Biochemist: The target is a DUF6634 family protein from Rhodopseudomonas palustris: MHTDESVLQAAAEFDRVMAAGGPDDALLDASPSLDRWEVEPYAGHTRLSGVVYDHPYLPDGHLISTSLLIKMDRRNRWARTLSRWYRLRHPK

The starting binder is a nanobody: DVQLVESGGGLVQPGGSLRLSCAASESISSIDYMAWYRQGPGEQRELVAVILSGGIAGYADSVKGRFTISRDNAKNMVYLLMSNLRPEDTAVYYCNRGATEPWGQGTQVTVSS

With each chain numbered sequentially, how does it sit?

Structural biologist: The structures and binding effects here all come from computation, not measurement. The nanobody lies against the target's helical stretch from D4 to M18 and its nearby strands and loops. CDR1 meets target I70 and K71, CDR2 reaches H45 and L68, and CDR3 touches D15 and M18. From the framework, L47 rests on target L8, A11 and A12, and Y37 hydrogen-bonds to D15.

Biochemist: Take L52→R/I56→K/Y59→E, all in CDR2. L52 and I56 lie against target L68, I56 also against H45, and Y59 grazes L8.

Structural biologist: The calculation strongly disfavors it, and no reliable pose emerges. Charges probably suit that greasy patch poorly, though the three mutations can't be separated.

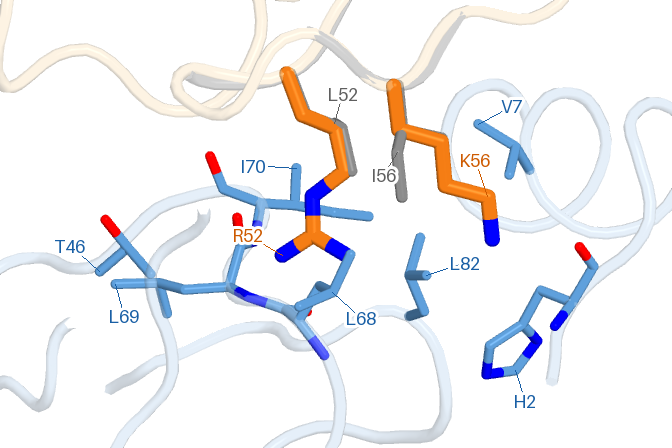
L52→R/I56→K laid onto the starting pose near target V7, L68 and L82, with old side chains gray, new ones orange and target residues blue. In every panel, a dashed line is a polar contact in that particular model; the description keeps to bonds found in a majority of the models.

Biochemist: What about S30→D/Y33→H/G54→R? S30 has no steady partner. Y33, in CDR1, packs against target F14 and I70 and hydrogen-bonds to D15 and the I70 backbone. G54's backbone bonds to target H45.

Structural biologist: The modelled interaction gets weaker, and the placement is uncertain. A smaller, more polar histidine may cover F14 and I70 less well.

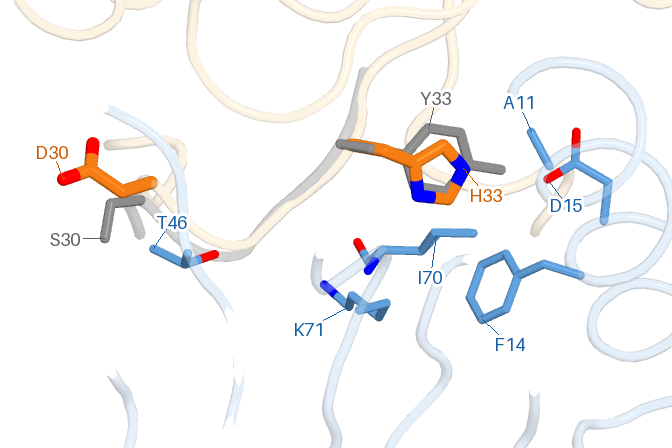
Y33→H/S30→D near target F14, D15, I70 and K71.

Biochemist: And Y33→K/G58→E? That replaces the same ring and a CDR2 glycine that skims target D4, V7 and L8.

Structural biologist: It is heavily disfavored, with no dependable pose. Lysine lacks the ring's flat hydrophobic face, and glutamate might crowd the helix or repel D4.

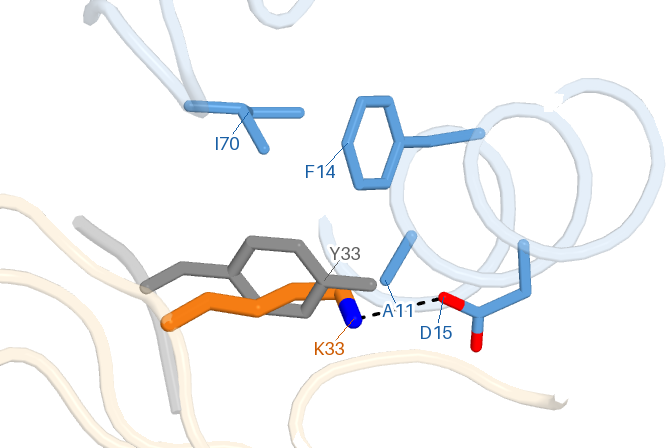
Y33→K near target A11, F14, D15 and I70.

Biochemist: How does L52→F/I56→Q/A57→K fare? The first two share target L68, while A57 only brushes D4 and V7.

Structural biologist: The predicted interaction is much weaker. With no settled pose I can only suspect that extra bulk and polarity spoil the fit around L68.

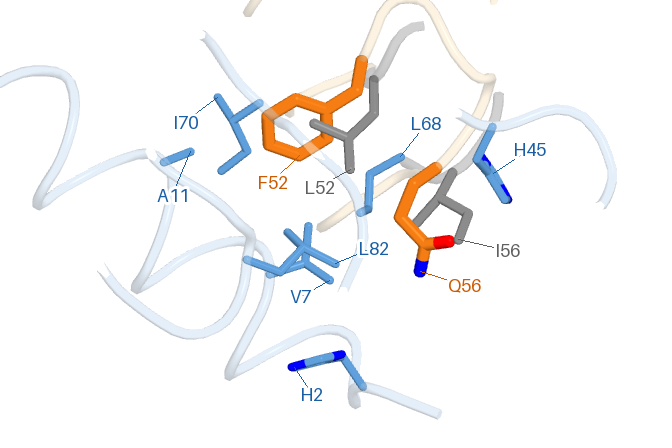
L52→F/I56→Q near target V7, H45, L68 and L82.

Biochemist: Consider L52→K/G98→H, changing the leucine on target L68 and a CDR3 glycine that hardly reaches D15.

Structural biologist: Again the calculation is strongly against it and cannot place the binder with confidence. Burying a charge among the target's leucines is a plausible cost.

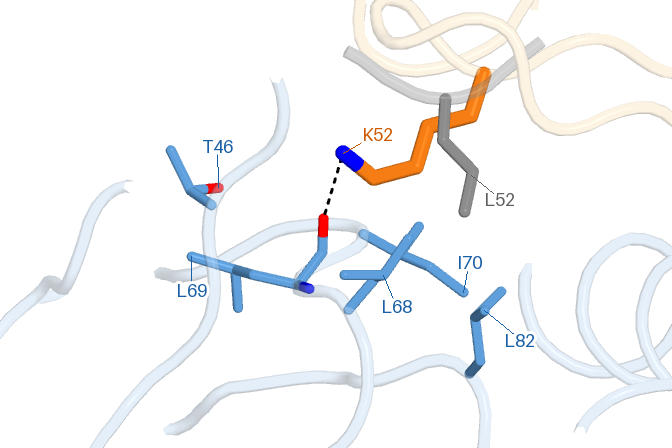
L52→K near target L68, I70 and L82.

Biochemist: What of I56→L/Y59→H? I56 sits on target H45 and L68, and Y59 scarcely meets L8.

Structural biologist: This mutant is favored and becomes the running best. L56 packs against target H2 and V7, and H59 hydrogen-bonds to D4 through both backbone and side chain. Binder V50 also gains V7. The pair seems to secure the start of the helix, with a nonpolar side chain for V7 and a donor for the acid.

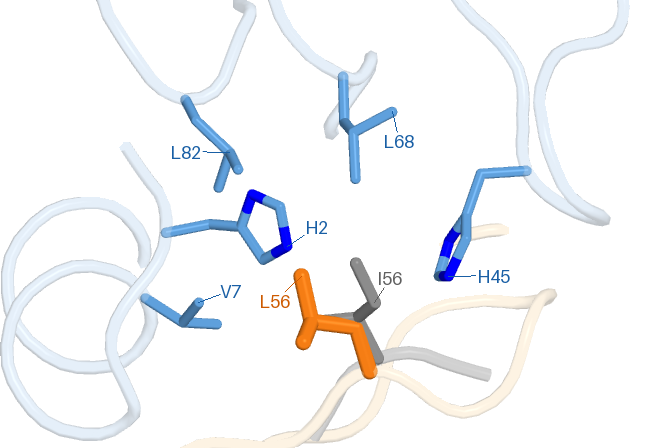
I56→L near target H2, V7, H45 and L68.

Biochemist: From there, take L56→Y/G58→V/A99→R. L56 touches target H2 and V7, G58 skims the helix, and A99 in CDR3 rests on D15 with a backbone hydrogen bond.

Structural biologist: The modelled interaction weakens. Y56 meets target V7 and H45, V58 presses on D4, V7 and L8, and R99 touches D15. But binder L47 loses L8, A11 and A12, so added bulk may be levering the framework off the helix.

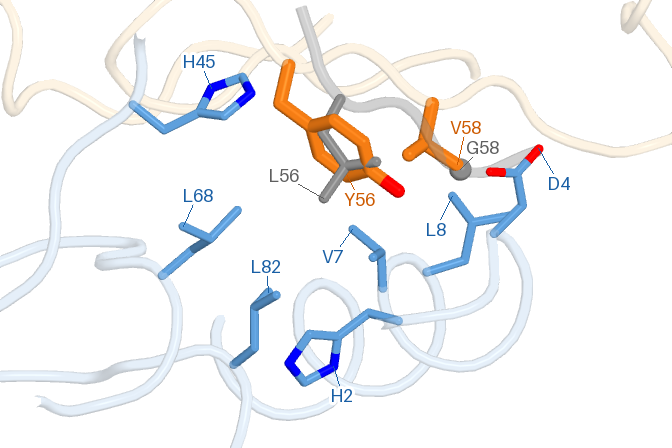
L56→Y/G58→V near target D4, V7, L8 and H45.

Biochemist: And Y33→H/L52→G? In the running best, Y33 covers target A11, F14 and I70 and bonds to D15 and the A11 backbone. L52 lies on L68 and L82.

Structural biologist: It is disfavored by a wide margin, without a trustworthy pose. Shrinking both side chains probably removes too much hydrophobic contact.

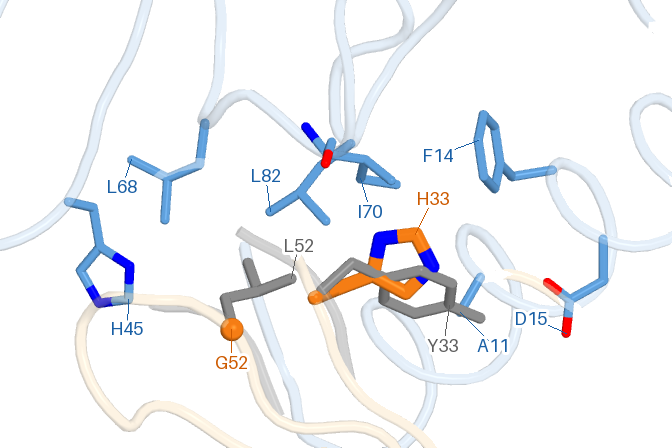
Y33→H/L52→G laid onto the running best's pose near target F14, L68, I70 and L82.

Biochemist: How about D32→N/L52→F? D32, in CDR1, pairs with target K71 in the starting design but now only grazes T46, L69 and I70. L52 still has L68 and L82.

Structural biologist: The computed interaction gets weaker. N32 stays just as loose, and F52 trades L68 for V7 and I70. Binder V50 loses V7 and L8, and H59 loses a bond to D4, suggesting that the larger ring displaces its neighbors.

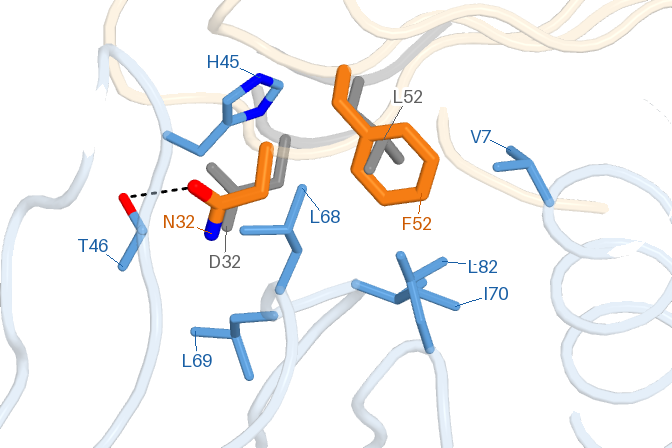
L52→F/D32→N near target V7, T46, L68, I70 and L82.

Biochemist: Then D32→N/S53→L/L56→P? D32 is loosely placed, S53 hardly touches target G44, and L56 rests on H2 and V7.

Structural biologist: The calculation favors it, making it the running best. N32 hydrogen-bonds to target T46 and packs against L69 and I70. L53's backbone bonds to H45, and P56 nestles against H2, H45 and L68. That comes despite V50 losing L8 and A99 its backbone bond to D15. Proline may steady CDR2 beside the target strand, but no single mutation can take the credit.

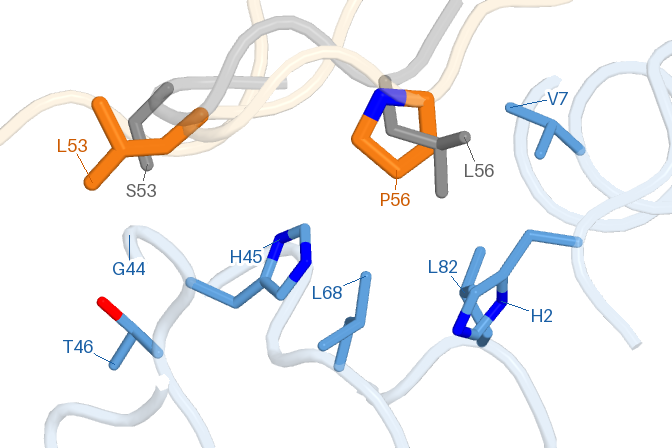
L56→P/S53→L near target H2, G44, H45 and L68.

Biochemist: On that background, what does Y33→M/G58→V do? Y33 covers target A11, F14 and I70 and bonds to D15, and G58 lies close to the helix.

Structural biologist: It weakens the modelled interaction. M33 keeps the packing partners without the bond, and V58 contacts D4, V7 and L8. Binder G55 gains a backbone bond to H45, but L47 loses A12, V50 loses V7 and P56 loses H45. Valine may again act as a wedge.

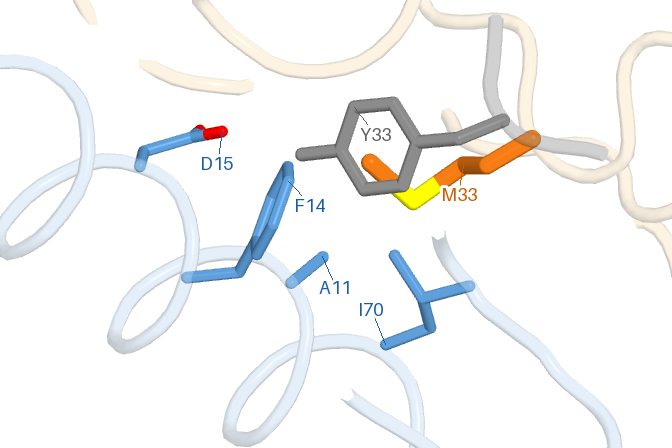
Y33→M near target A11, F14, D15 and I70.

Biochemist: Take Y33→I/G58→H/H59→K, changing those two positions and the histidine bonded to target D4.

Structural biologist: The predicted interaction is far weaker. I33 reaches only I70. H58 bonds to D4, but K59 barely meets it, and binder L47 and V50 lose helix contacts. Despite its charge, lysine apparently fails to replace histidine's hydrogen bonds here.

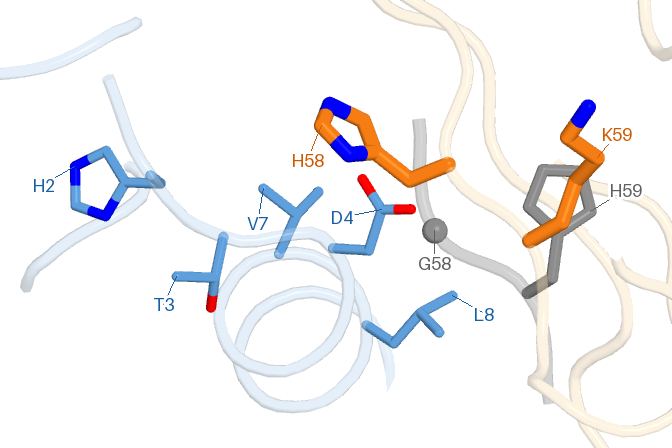
G58→H/H59→K near target D4, V7 and L8.

Biochemist: And G58→D/A99→Y? G58 skims target D4, V7 and L8, and A99 touches D15.

Structural biologist: That is disfavored. D58 packs against V7 and L8 and bonds to the L8 backbone, while Y99 spreads over D15, M18 and A19. Binder N32 swaps packing for hydrogen bonds, and L52 loses L82. The contacts don't clearly explain it, though an acid beside hydrophobic residues could be costly.

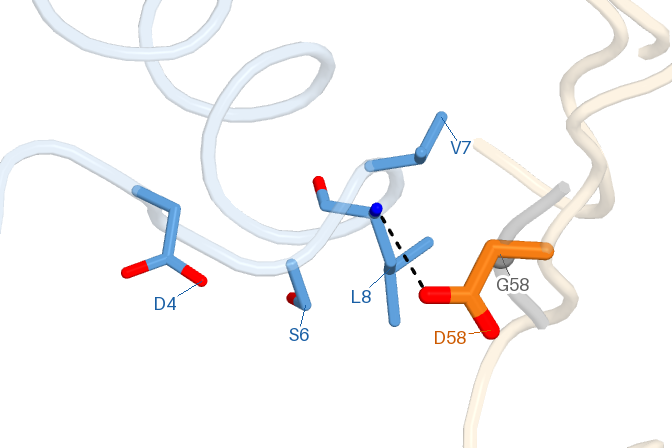
G58→D near target D4, V7 and L8.

Biochemist: What about G58→L/T100→S, at that glycine and the CDR3 threonine on target M18?

Structural biologist: The modelled interaction weakens sharply. S100 keeps M18, and L58 contacts D4, V7 and L8, but binder L47 loses L8 and A12, and V50 loses V7. Even a hydrophobic side chain seems to cost more than it adds at 58.

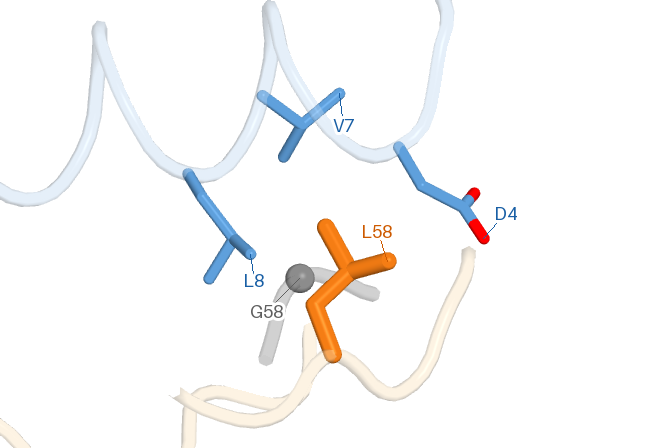
G58→L near target D4, V7 and L8.

Biochemist: Consider Y33→S/R97→Y/G98→S. Y33 has its patch around target F14. In CDR3, R97 brushes F14, and G98 brushes F14, D15 and M18.

Structural biologist: The calculation strongly disfavors it. S33 hardly reaches I70, and neither CDR3 replacement makes firm contact. V50 regains target L8, but that probably cannot repay the missing ring.

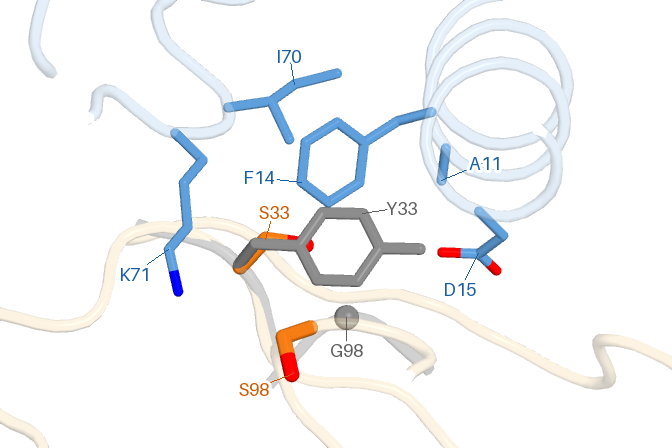
Y33→S/G98→S near target F14, D15, I70 and K71.

Biochemist: How does N32→E/A57→V fare? N32 bonds to target T46 and lies against L69 and I70, while A57 grazes T3, D4 and V7.

Structural biologist: The computed interaction is weaker. E32 touches K71 without a salt bridge and gives up asparagine's contacts, and V57 adds nothing firm. Binder L52 exchanges L82 for I70, and V50 loses V7. The shorter, neutral amide seems to suit this spot better.

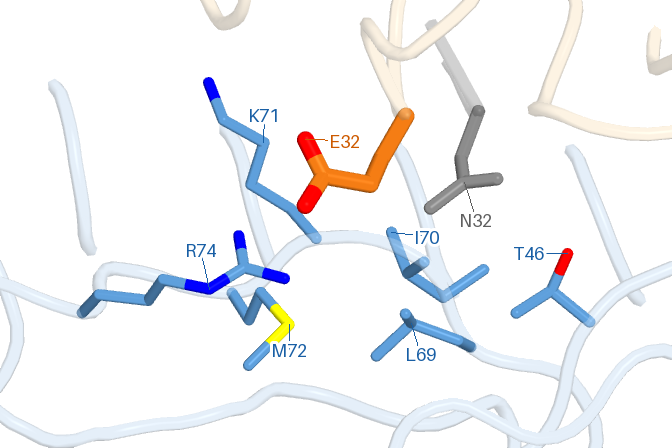
N32→E near target T46, L69, I70 and K71.

Biochemist: And Y33→F/A99→S? Both old residues contact target D15, and Y33 also covers A11, F14 and I70.

Structural biologist: The modelled interaction is about unchanged, so the running best stays. F33 keeps all three packing partners. S99 hydrogen-bonds to D15 and touches A19, while V50 loses V7 and T100 loses M18. The ring seems to matter more than its hydroxyl, although serine may be compensating.

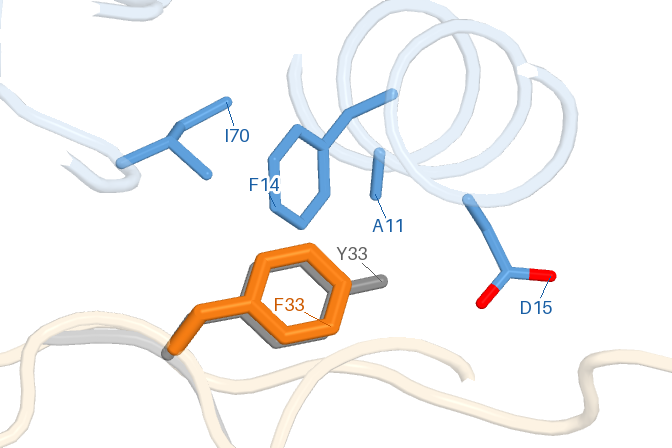
Y33→F near target A11, F14, D15 and I70.

Biochemist: What of G54→S/G58→L? These CDR2 glycines lie lightly against target G44 and H45, and against the helix, respectively.

Structural biologist: It is heavily disfavored, and no convincing pose forms. Leucine may crowd the helix, and serine could restrict a backbone shape that glycine allows.

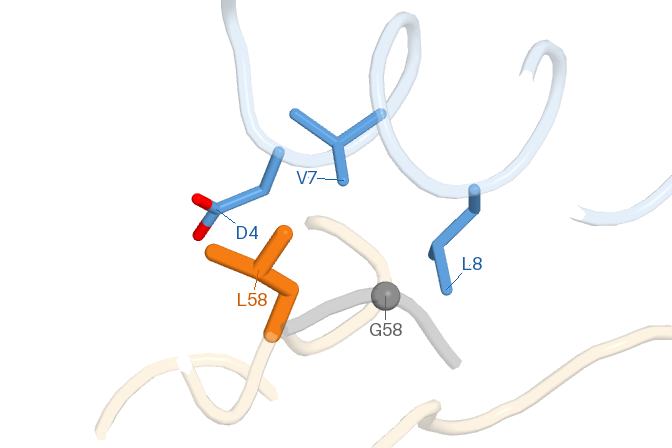
G58→L near target D4, V7 and L8.

Biochemist: Take A57→T/A99→R. A57 grazes target T3, D4 and V7, and A99 rests on D15.

Structural biologist: The modelled interaction gets stronger, and this becomes the running best. T57 hydrogen-bonds to D4. R99 forms a salt bridge with D15 and lies along M18 and A19. Binder L47 gains D15 and T100 bonds to K71, while Y33 and Y37 lose their D15 bonds and N32 loses I70. Both acids gain suitable partners, which plausibly outweighs the losses. The earlier R99 mutant may have been held back by its other mutations.

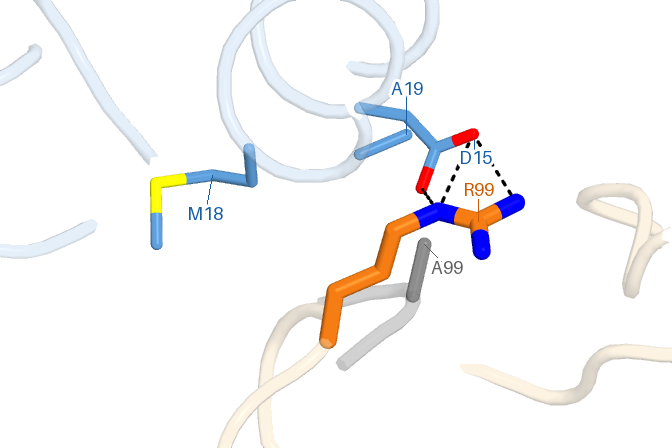
A99→R near target D15, M18 and A19.

Biochemist: Which design comes out best overall?

Structural biologist: That one, carrying D32→N/S53→L/I56→P/A57→T/Y59→H/A99→R. The calculation favors it far above the start and is confident of its interface: DVQLVESGGGLVQPGGSLRLSCAASESISSINYMAWYRQGPGEQRELVAVILLGGPTGHADSVKGRFTISRDNAKNMVYLLMSNLRPEDTAVYYCNRGRTEPWGQGTQVTVSS

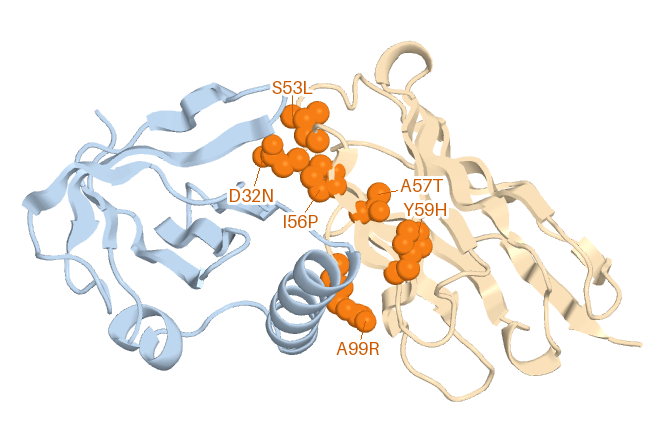
The whole final complex, with the target pale blue, the binder pale orange and side chains that differ from the start as orange spheres.

Biochemist: So what does this target want from a binder?

Structural biologist: The predictions favor a hydrophobic center with polar partners at its edges. In the center, they favor tyrosine or phenylalanine at binder position 33 over target A11, F14 and I70, leucine at 52 against L82, and L47 and V50 close to the helix. At the edges, target D4 takes hydrogen bonds from T57 and H59 and a salt bridge from K64, while D15 pairs with R99. Binder N32 bonds to target T46, L53's backbone bonds to H45, and a compact, nonpolar P56 fits against H2 and H45.

The predictions disfavor mutants that lose the six-membered ring at 33, replace leucine at 52, put a long polar or bulky residue at 56, or give glycine 58 any of the side chains tried. These mutations all come in combinations, so the patterns are inferences, but they suggest that a new contact helps little if it pushes its neighbors off the target.